Mutating an antibody Fv against an Acetobacteraceae helix-turn-helix protein

The target is a helix-turn-helix domain-containing protein from Acetobacteraceae.

Target sequence: MMLIPTPADIECAAARQGQSIGDVCKRAGVARSTFQRWKSGETSPTISVLTKLVKALGENNETPDPNSEAA

Starting Fv, numbered sequentially along each chain: VH: QVQLVQSGPEVKKPGASVKVSCKASGYTFKNYDFSWVRQAPGQGLEWLGWIDIGKDNTNYAQKFQGRVTMTTDTSTSTASMELRSLRSDDTAVYYCARTFSFPISAGSGRYLRISRPWGQGTLVTVSS VL: DIQMTQSPVSLSASVGDRVTITCRASQSIGIAVNWYQQKPGRAPKLLIYYASILRTGGPSRFSGRGSETEFSLTISSLQPEDFATYYCQQVVPIPDTFGQGTKLEIK

Predicted structure:
Amino acid sequence: MMLIPTPADIECAAARQGQSIGDVCKRAGVARSTFQRWKSGETSPTISVLTKLVKALGENNETPDPNSEAA
Amino acid sequence: QVQLVQSGPEVKKPGASVKVSCKASGYTFKNYDFSWVRQAPGQGLEWLGWIDIGKDNTNYAQKFQGRVTMTTDTSTSTASMELRSLRSDDTAVYYCARTFSFPISAGSGRYLRISRPWGQGTLVTVSS
Amino acid sequence: DIQMTQSPVSLSASVGDRVTITCRASQSIGIAVNWYQQKPGRAPKLLIYYASILRTGGPSRFSGRGSETEFSLTISSLQPEDFATYYCQQVVPIPDTFGQGTKLEIK
Repeated sequence: MMLIPTPADIECAAARQGQSIGDVCKRAGVARSTFQRWKSGETSPTISVLTKLVKALGENNETPDPNSEAA
Repeated sequence: QVQLVQSGPEVKKPGASVKVSCKASGYTFKNYDFSWVRQAPGQGLEWLGWIDIGKDNTNYAQKFQGRVTMTTDTSTSTASMELRSLRSDDTAVYYCARTFSFPISAGSGRYLRISRPWGQGTLVTVSS
Repeated sequence: DIQMTQSPVSLSASVGDRVTITCRASQSIGIAVNWYQQKPGRAPKLLIYYASILRTGGPSRFSGRGSETEFSLTISSLQPEDFATYYCQQVVPIPDTFGQGTKLEIK
């Protein structure tokens, strides 16, 4: 089986980073509606869309957490 | 910006233990995992293990099972690795790396891991 | 455990050359391969992940491809800063395993 993320995997990864799927889509440059149609089964994502979402999650440089500022 | 700053070099005798620390900054500490990798002089990279902070789980390479303990301290944003019963062939640079992984599918048991950034490395020398 | 067999072990090349480094997995791992560049005295730096995704800010002359068991990293036109050691890493399943490295040197 190809090792590619599902919509649920993307949502789980976003939640683990403390972010909404909307935040991830915004960082990725992917319309939220594009993700929703993929999630609903109306469409399949392009390689470009998958790459953008994966990069947004994998290369997230988060705004510093106030509690970790000293770290 | 995300930074990992490791503790300084260590010189140890065989049989001793060493603890290497990795202080993280620039991100929400509990949202990411850590991997530890070492590199003996002139050699390649060797994975020691991974600590999944979100689930308080550790996964050690079989070679190190029983000799290594990986921990985190959220209050100080620090990941640590302790290696016990040191031998001369444990001489290496030890790296921590911030790791993010996500499941591929429910029930698959597979994760895609991305490790960045890496700490600057900590030289541990074990000699008699 | 997955063995990652990297070739060549070392390579001499000139600025401007096209270079390809290969990595073979002992079992199918889909696209779960990362590539790192390491310069002497420095930590490895992630360059490519998921077999083919160049990290943000990575030089476009680097590309990765492959799936299942066969993977490659290509540098289309070598630059002086590209002389380094390159490692592949499989990231599914645990434990993670690295290839033995390819040292790229000036000819």

All structures and binding outcomes here are computed predictions, not measurements.

Step 1 puts methionine in place of heavy Phe100, which rests against target Ala13, Gln17 and Leu57, and leucine in place of heavy Ser105, which grazes target Thr6 and Asp9. The binder is expected to bind less tightly than the starting baseline. The pose shifts, Met100 keeps only Gln17, and Leu105 finds no lasting partner. The ring may be needed to brace two target helices.

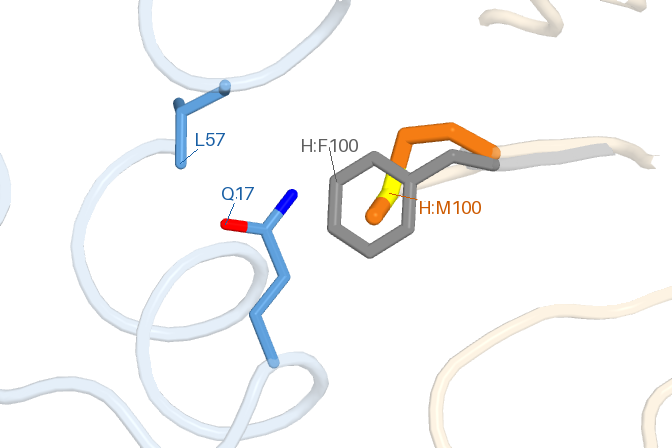
Methionine (new, orange) in place of heavy Phe100 (old, gray), with target Gln17 and Leu57 (blue). In every panel, a dashed line is a polar contact in that particular model; only those that persist from model to model count as bonds in the text.

Step 2 tries glutamine in place of heavy Tyr32, tyrosine in place of heavy Ile104 and glutamate in place of light Thr56. On the target, Tyr32 hydrogen-bonds to Gln17 and Asn60, Ile104 touches Leu3, and Thr56 hydrogen-bonds to Glu59. The variant shows far poorer predicted binding. It cannot be placed reliably, so repulsion between Glu56 and Glu59 is only a possibility.

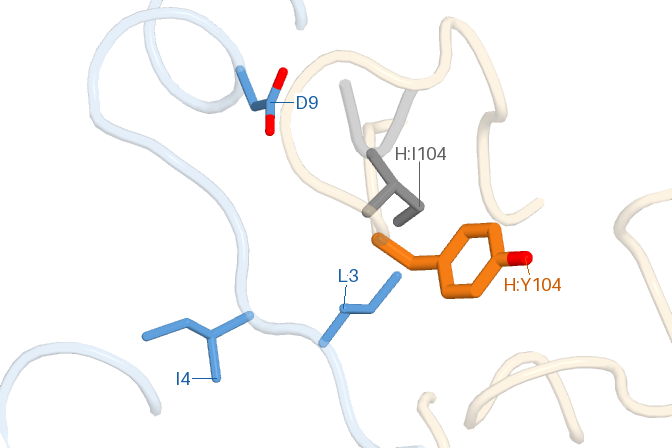
Tyrosine in place of heavy Ile104, with target Leu3, Ile4 and Asp9.

Step 3 repeats light Glu56, adding glutamine in place of heavy Asn31, which contacts target Arg16 and Gln17, and aspartate in place of heavy Phe102, which covers target Ala13. Predicted affinity falls sharply. The pose is again uncertain, though burying a charge near target Asp9 could be costly.

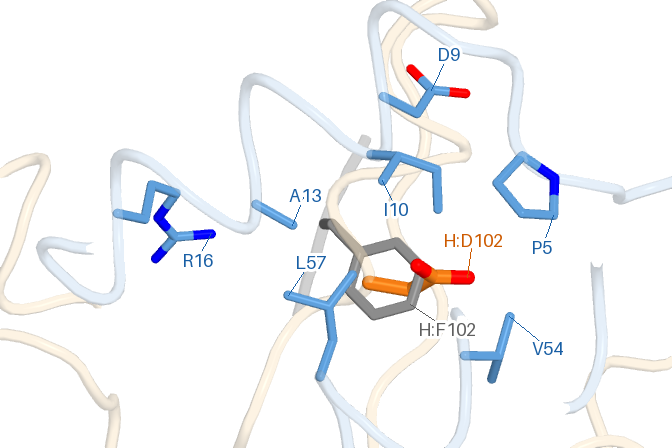
Aspartate in place of heavy Phe102, overlaid on the baseline pose, with target Pro5, Asp9 and Ala13.

Step 4 sets threonine in place of heavy Ser105 and glutamate in place of light Tyr49, which lies against target Lys55 and hydrogen-bonds to target Glu59. The binder is expected to bind less tightly. No dependable pose emerges, but an acid beside Glu59 is again a suspect.

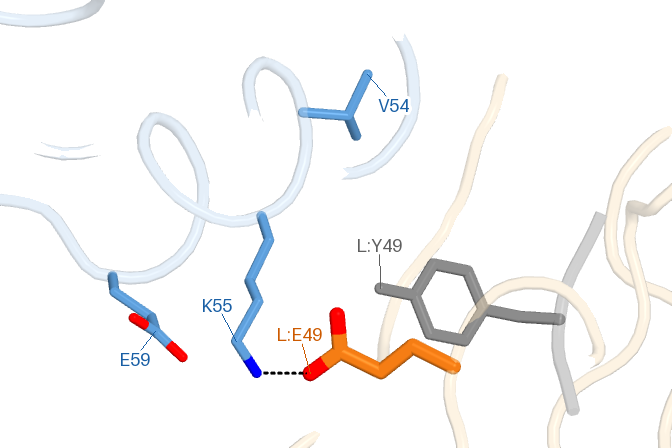
Glutamate in place of light Tyr49, with target Val54, Lys55 and Glu59.

Step 5 uses tyrosine in place of heavy Phe102, over target Ala13, and valine in place of light Leu54, whose backbone bonds to target Lys55. The variant shows poorer modelled binding, so the starting design remains the baseline. Val54 keeps the backbone bond, while Tyr102 adds contact with target Asp9. A larger, more polar ring may fit badly here.

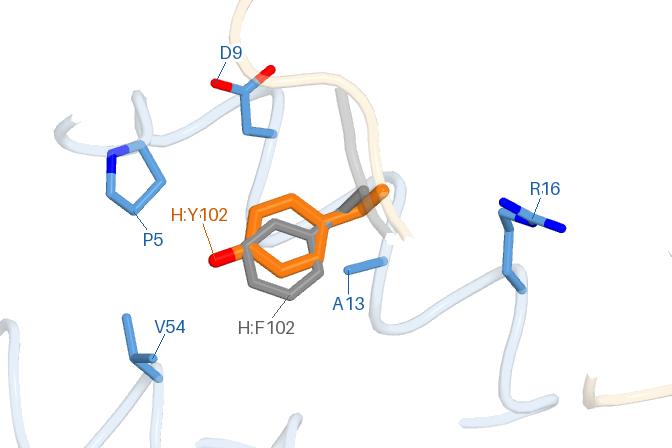
Tyrosine in place of heavy Phe102, with target Asp9 and Ala13.

Step 6 puts leucine in place of heavy Phe102, leucine in place of light Ala32, which skims target Leu3, and lysine in place of light Arg55, which skims target Lys55 and Glu59. Predicted affinity rises, and all three mutations enter the baseline. Heavy Leu102 trades target Ala13 for Pro5 and Asp9, light Leu32 settles against target Leu3, and light Lys55 stays peripheral. Better nonpolar fit is plausible, though neither leucine is tested alone.

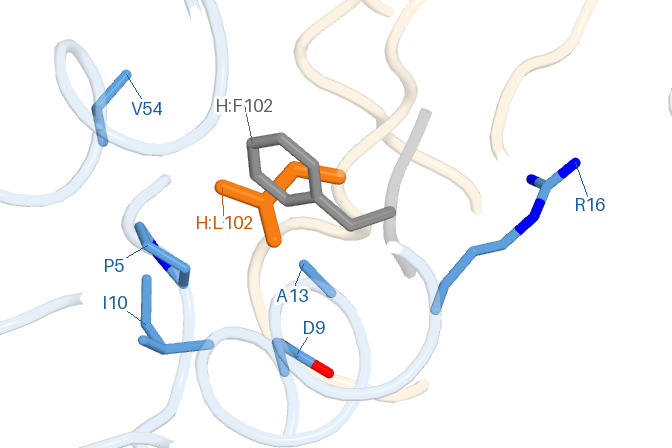
Leucine in place of heavy Phe102, with target Pro5, Asp9 and Ala13.

Step 7 tries phenylalanine in place of heavy Leu112, which touches target Val54, and valine in place of light Leu32, on target Leu3. The binder is expected to bind about as tightly, and the baseline stands. Phe112 keeps its partner, while the shorter Val32 hardly reaches Leu3, suggesting that this contact is dispensable or compensated.

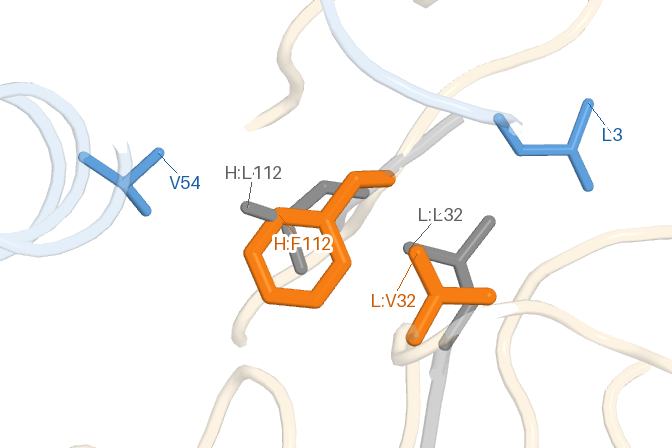
Phenylalanine in place of heavy Leu112 and valine in place of light Leu32, with target Leu3 and Val54.

Step 8 introduces phenylalanine in place of heavy Ile114, which sits on target Gly58, and glycine in place of light Val92, which now has no stable contact. The variant shows better predicted binding and becomes the baseline. Phe114 still sits on Gly58, and Gly92 gains no partner. The contacts do not explain the gain, although a flat ring may suit the backbone that a glycine leaves exposed.

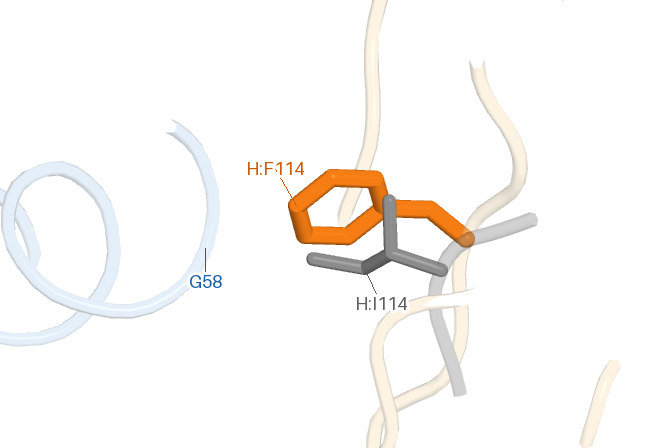
Phenylalanine in place of heavy Ile114, with target Gly58.

Step 9 puts leucine in place of heavy Ile104, now spanning target Leu3, Ile4 and Pro5, and asparagine in place of light Ile31, which lacks a regular partner. Computed affinity rises, and both mutations are kept. Leu104 retains only Pro5, while light Asn31 meets target Met2 and hydrogen-bonds to the Leu3 backbone. Heavy Ser105 exchanges a backbone bond with target Ile4 for hydrogen bonds to Thr6 and Asp9. These polar contacts may outweigh the lost packing.

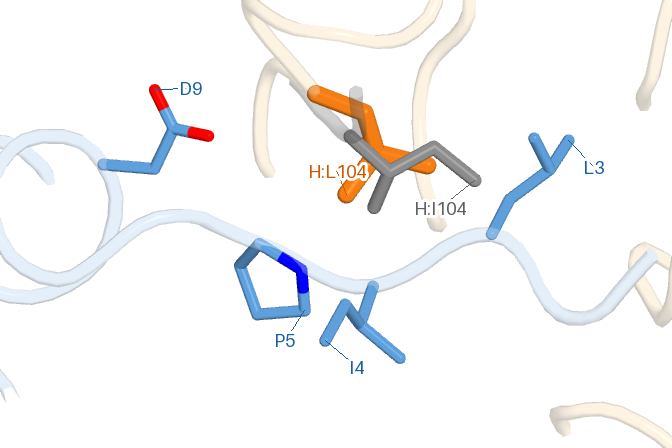
Leucine in place of heavy Ile104, with target Leu3, Ile4 and Pro5.

Step 10 tests threonine in place of heavy Lys30, whose backbone bonds to target Arg16, and arginine in place of heavy Gly54, which brushes that residue. The binder is expected to bind about as tightly, and neither is kept. Thr30 preserves the bond, which needs no particular side chain. Arg54 lies against Arg16, where like charges may cancel any packing benefit.

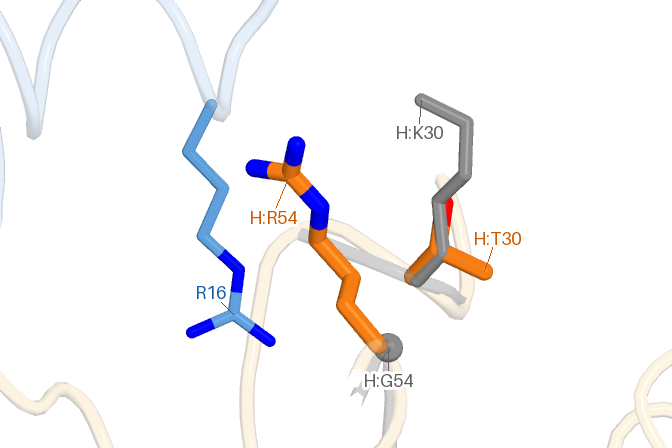
Threonine in place of heavy Lys30 and arginine in place of heavy Gly54, with target Arg16.

Step 11 sets arginine in place of heavy Asn31, beside target Arg16 and Gln17, and serine in place of heavy Ala106, which grazes target Thr6. The variant shows essentially unchanged predicted binding and is set aside. Arg31 adds a bond to the Gln17 backbone and a salt bridge to target Glu62, perhaps too exposed to water to matter. Ser106 only skims target Ile4.

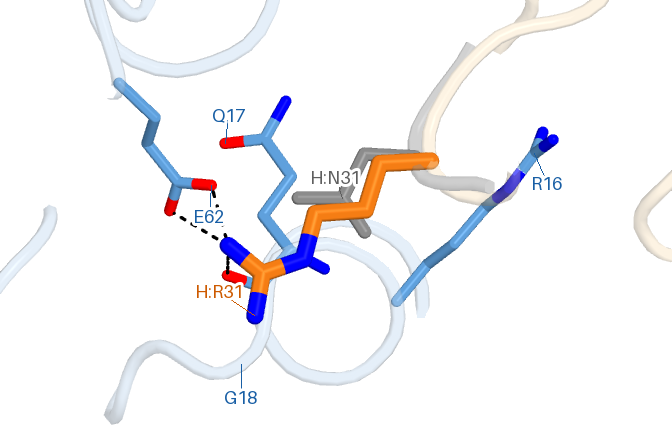
Arginine in place of heavy Asn31, with target Arg16, Gln17 and Glu62.

Step 12 combines heavy Arg54 with alanine in place of heavy Pro103, which brushes target Asp9, and serine in place of light Gly30, which brushes target Met1 and Leu3. Modelled affinity holds steady, as does the baseline. Ala103 and Ser30 remain marginal. Target Leu3 gains heavy Leu104 and Arg110 but loses light Leu32, possibly an even trade.

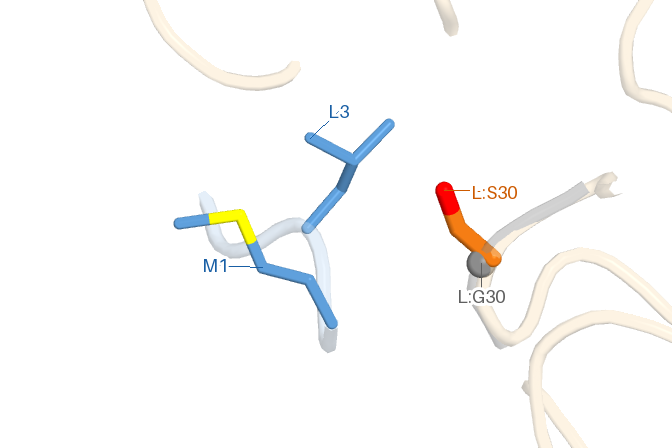
Serine in place of light Gly30, with target Met1 and Leu3.

Step 13 regroups three mutations at lightly engaged sites: arginine in place of heavy Gly54, serine in place of heavy Ala106 and serine in place of light Gly30. The binder is expected to bind much as before, so the baseline stays. Ser30 now presses on target Leu3 while light Leu32 lets go, apparently just redistributing contact.

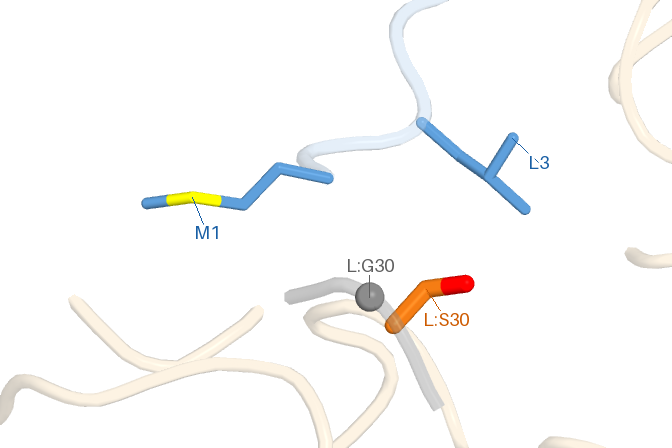
Serine in place of light Gly30, with target Met1 and Leu3.

Step 14 tries histidine in place of heavy Asn31, beside target Arg16 and Gln17, and aspartate in place of heavy Arg116, which now just reaches target Asn61. The variant shows similar predicted binding and is not adopted. His31 hydrogen-bonds to target Glu62, perhaps offsetting its loop's lost backbone bonds to Arg16. Asp116 makes no lasting contact.

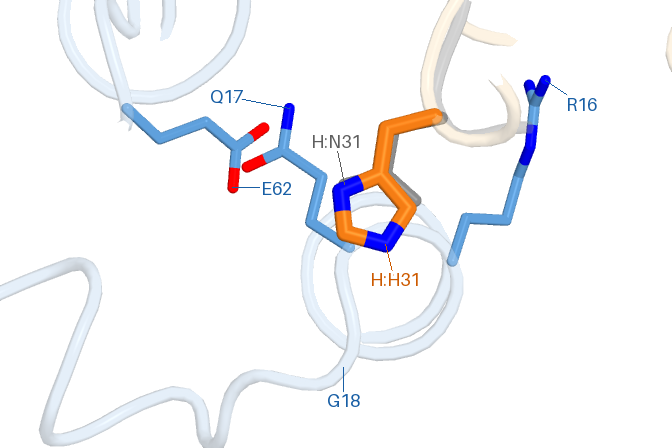
Histidine in place of heavy Asn31, with target Arg16, Gln17 and Glu62.

Step 15 pairs arginine in place of heavy Asn31, on target Gln17, with alanine in place of heavy Pro103, near target Asp9. Computed affinity holds steady, and neither is kept. The salt bridge to target Glu62 returns, again seemingly worth little, and Ala103 stays peripheral.

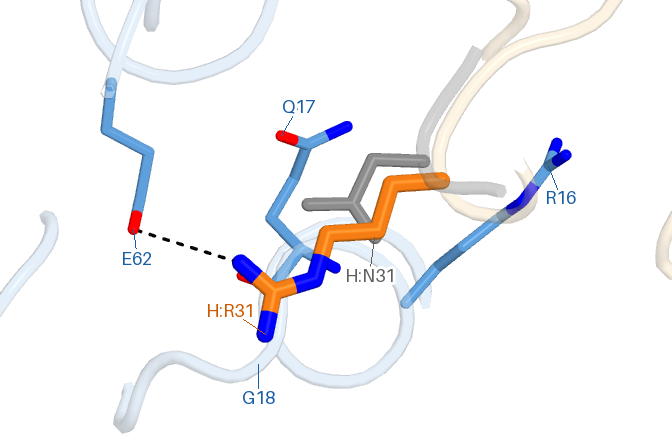
Arginine in place of heavy Asn31, with target Arg16, Gln17 and Glu62.

The best design is the baseline from step 9, predicted to bind far more tightly than the start, with a confidently modelled interface. It carries heavy Leu102, Leu104 and Phe114, and light Asn31, Leu32, Lys55 and Gly92.

Final sequence: VH: QVQLVQSGPEVKKPGASVKVSCKASGYTFKNYDFSWVRQAPGQGLEWLGWIDIGKDNTNYAQKFQGRVTMTTDTSTSTASMELRSLRSDDTAVYYCARTFSLPLSAGSGRYLRFSRPWGQGTLVTVSS VL: DIQMTQSPVSLSASVGDRVTITCRASQSIGNLVNWYQQKPGRAPKLLIYYASILKTGGPSRFSGRGSETEFSLTISSLQPEDFATYYCQQVGPIPDTFGQGTKLEIK

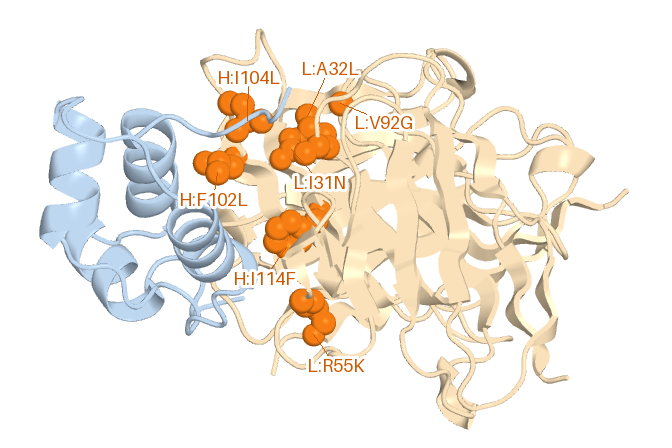
The final complex, with the target pale blue, the binder pale orange and mutated side chains as orange spheres.

The predictions favor a largely nonpolar heavy CDR3: aromatic rings at 100 and 114 over target Leu57 and Gly58, leucine or phenylalanine at 112 on target Val54, and leucines at 102 and 104 around target Pro5. They also favor polar partners around it: heavy Asp33 for target Arg16, heavy Ser105 for target Thr6 and Asp9, light Asn31 for the target Leu3 backbone, and light Tyr49 and Thr56 for target Glu59.

They disfavor acids at light 49 and 56, methionine at heavy 100, and aspartate or tyrosine at heavy 102, and show no clear gain from reaching target Glu62 or adding arginine beside target Arg16. Because mutations always come in groups, each preference remains an inference.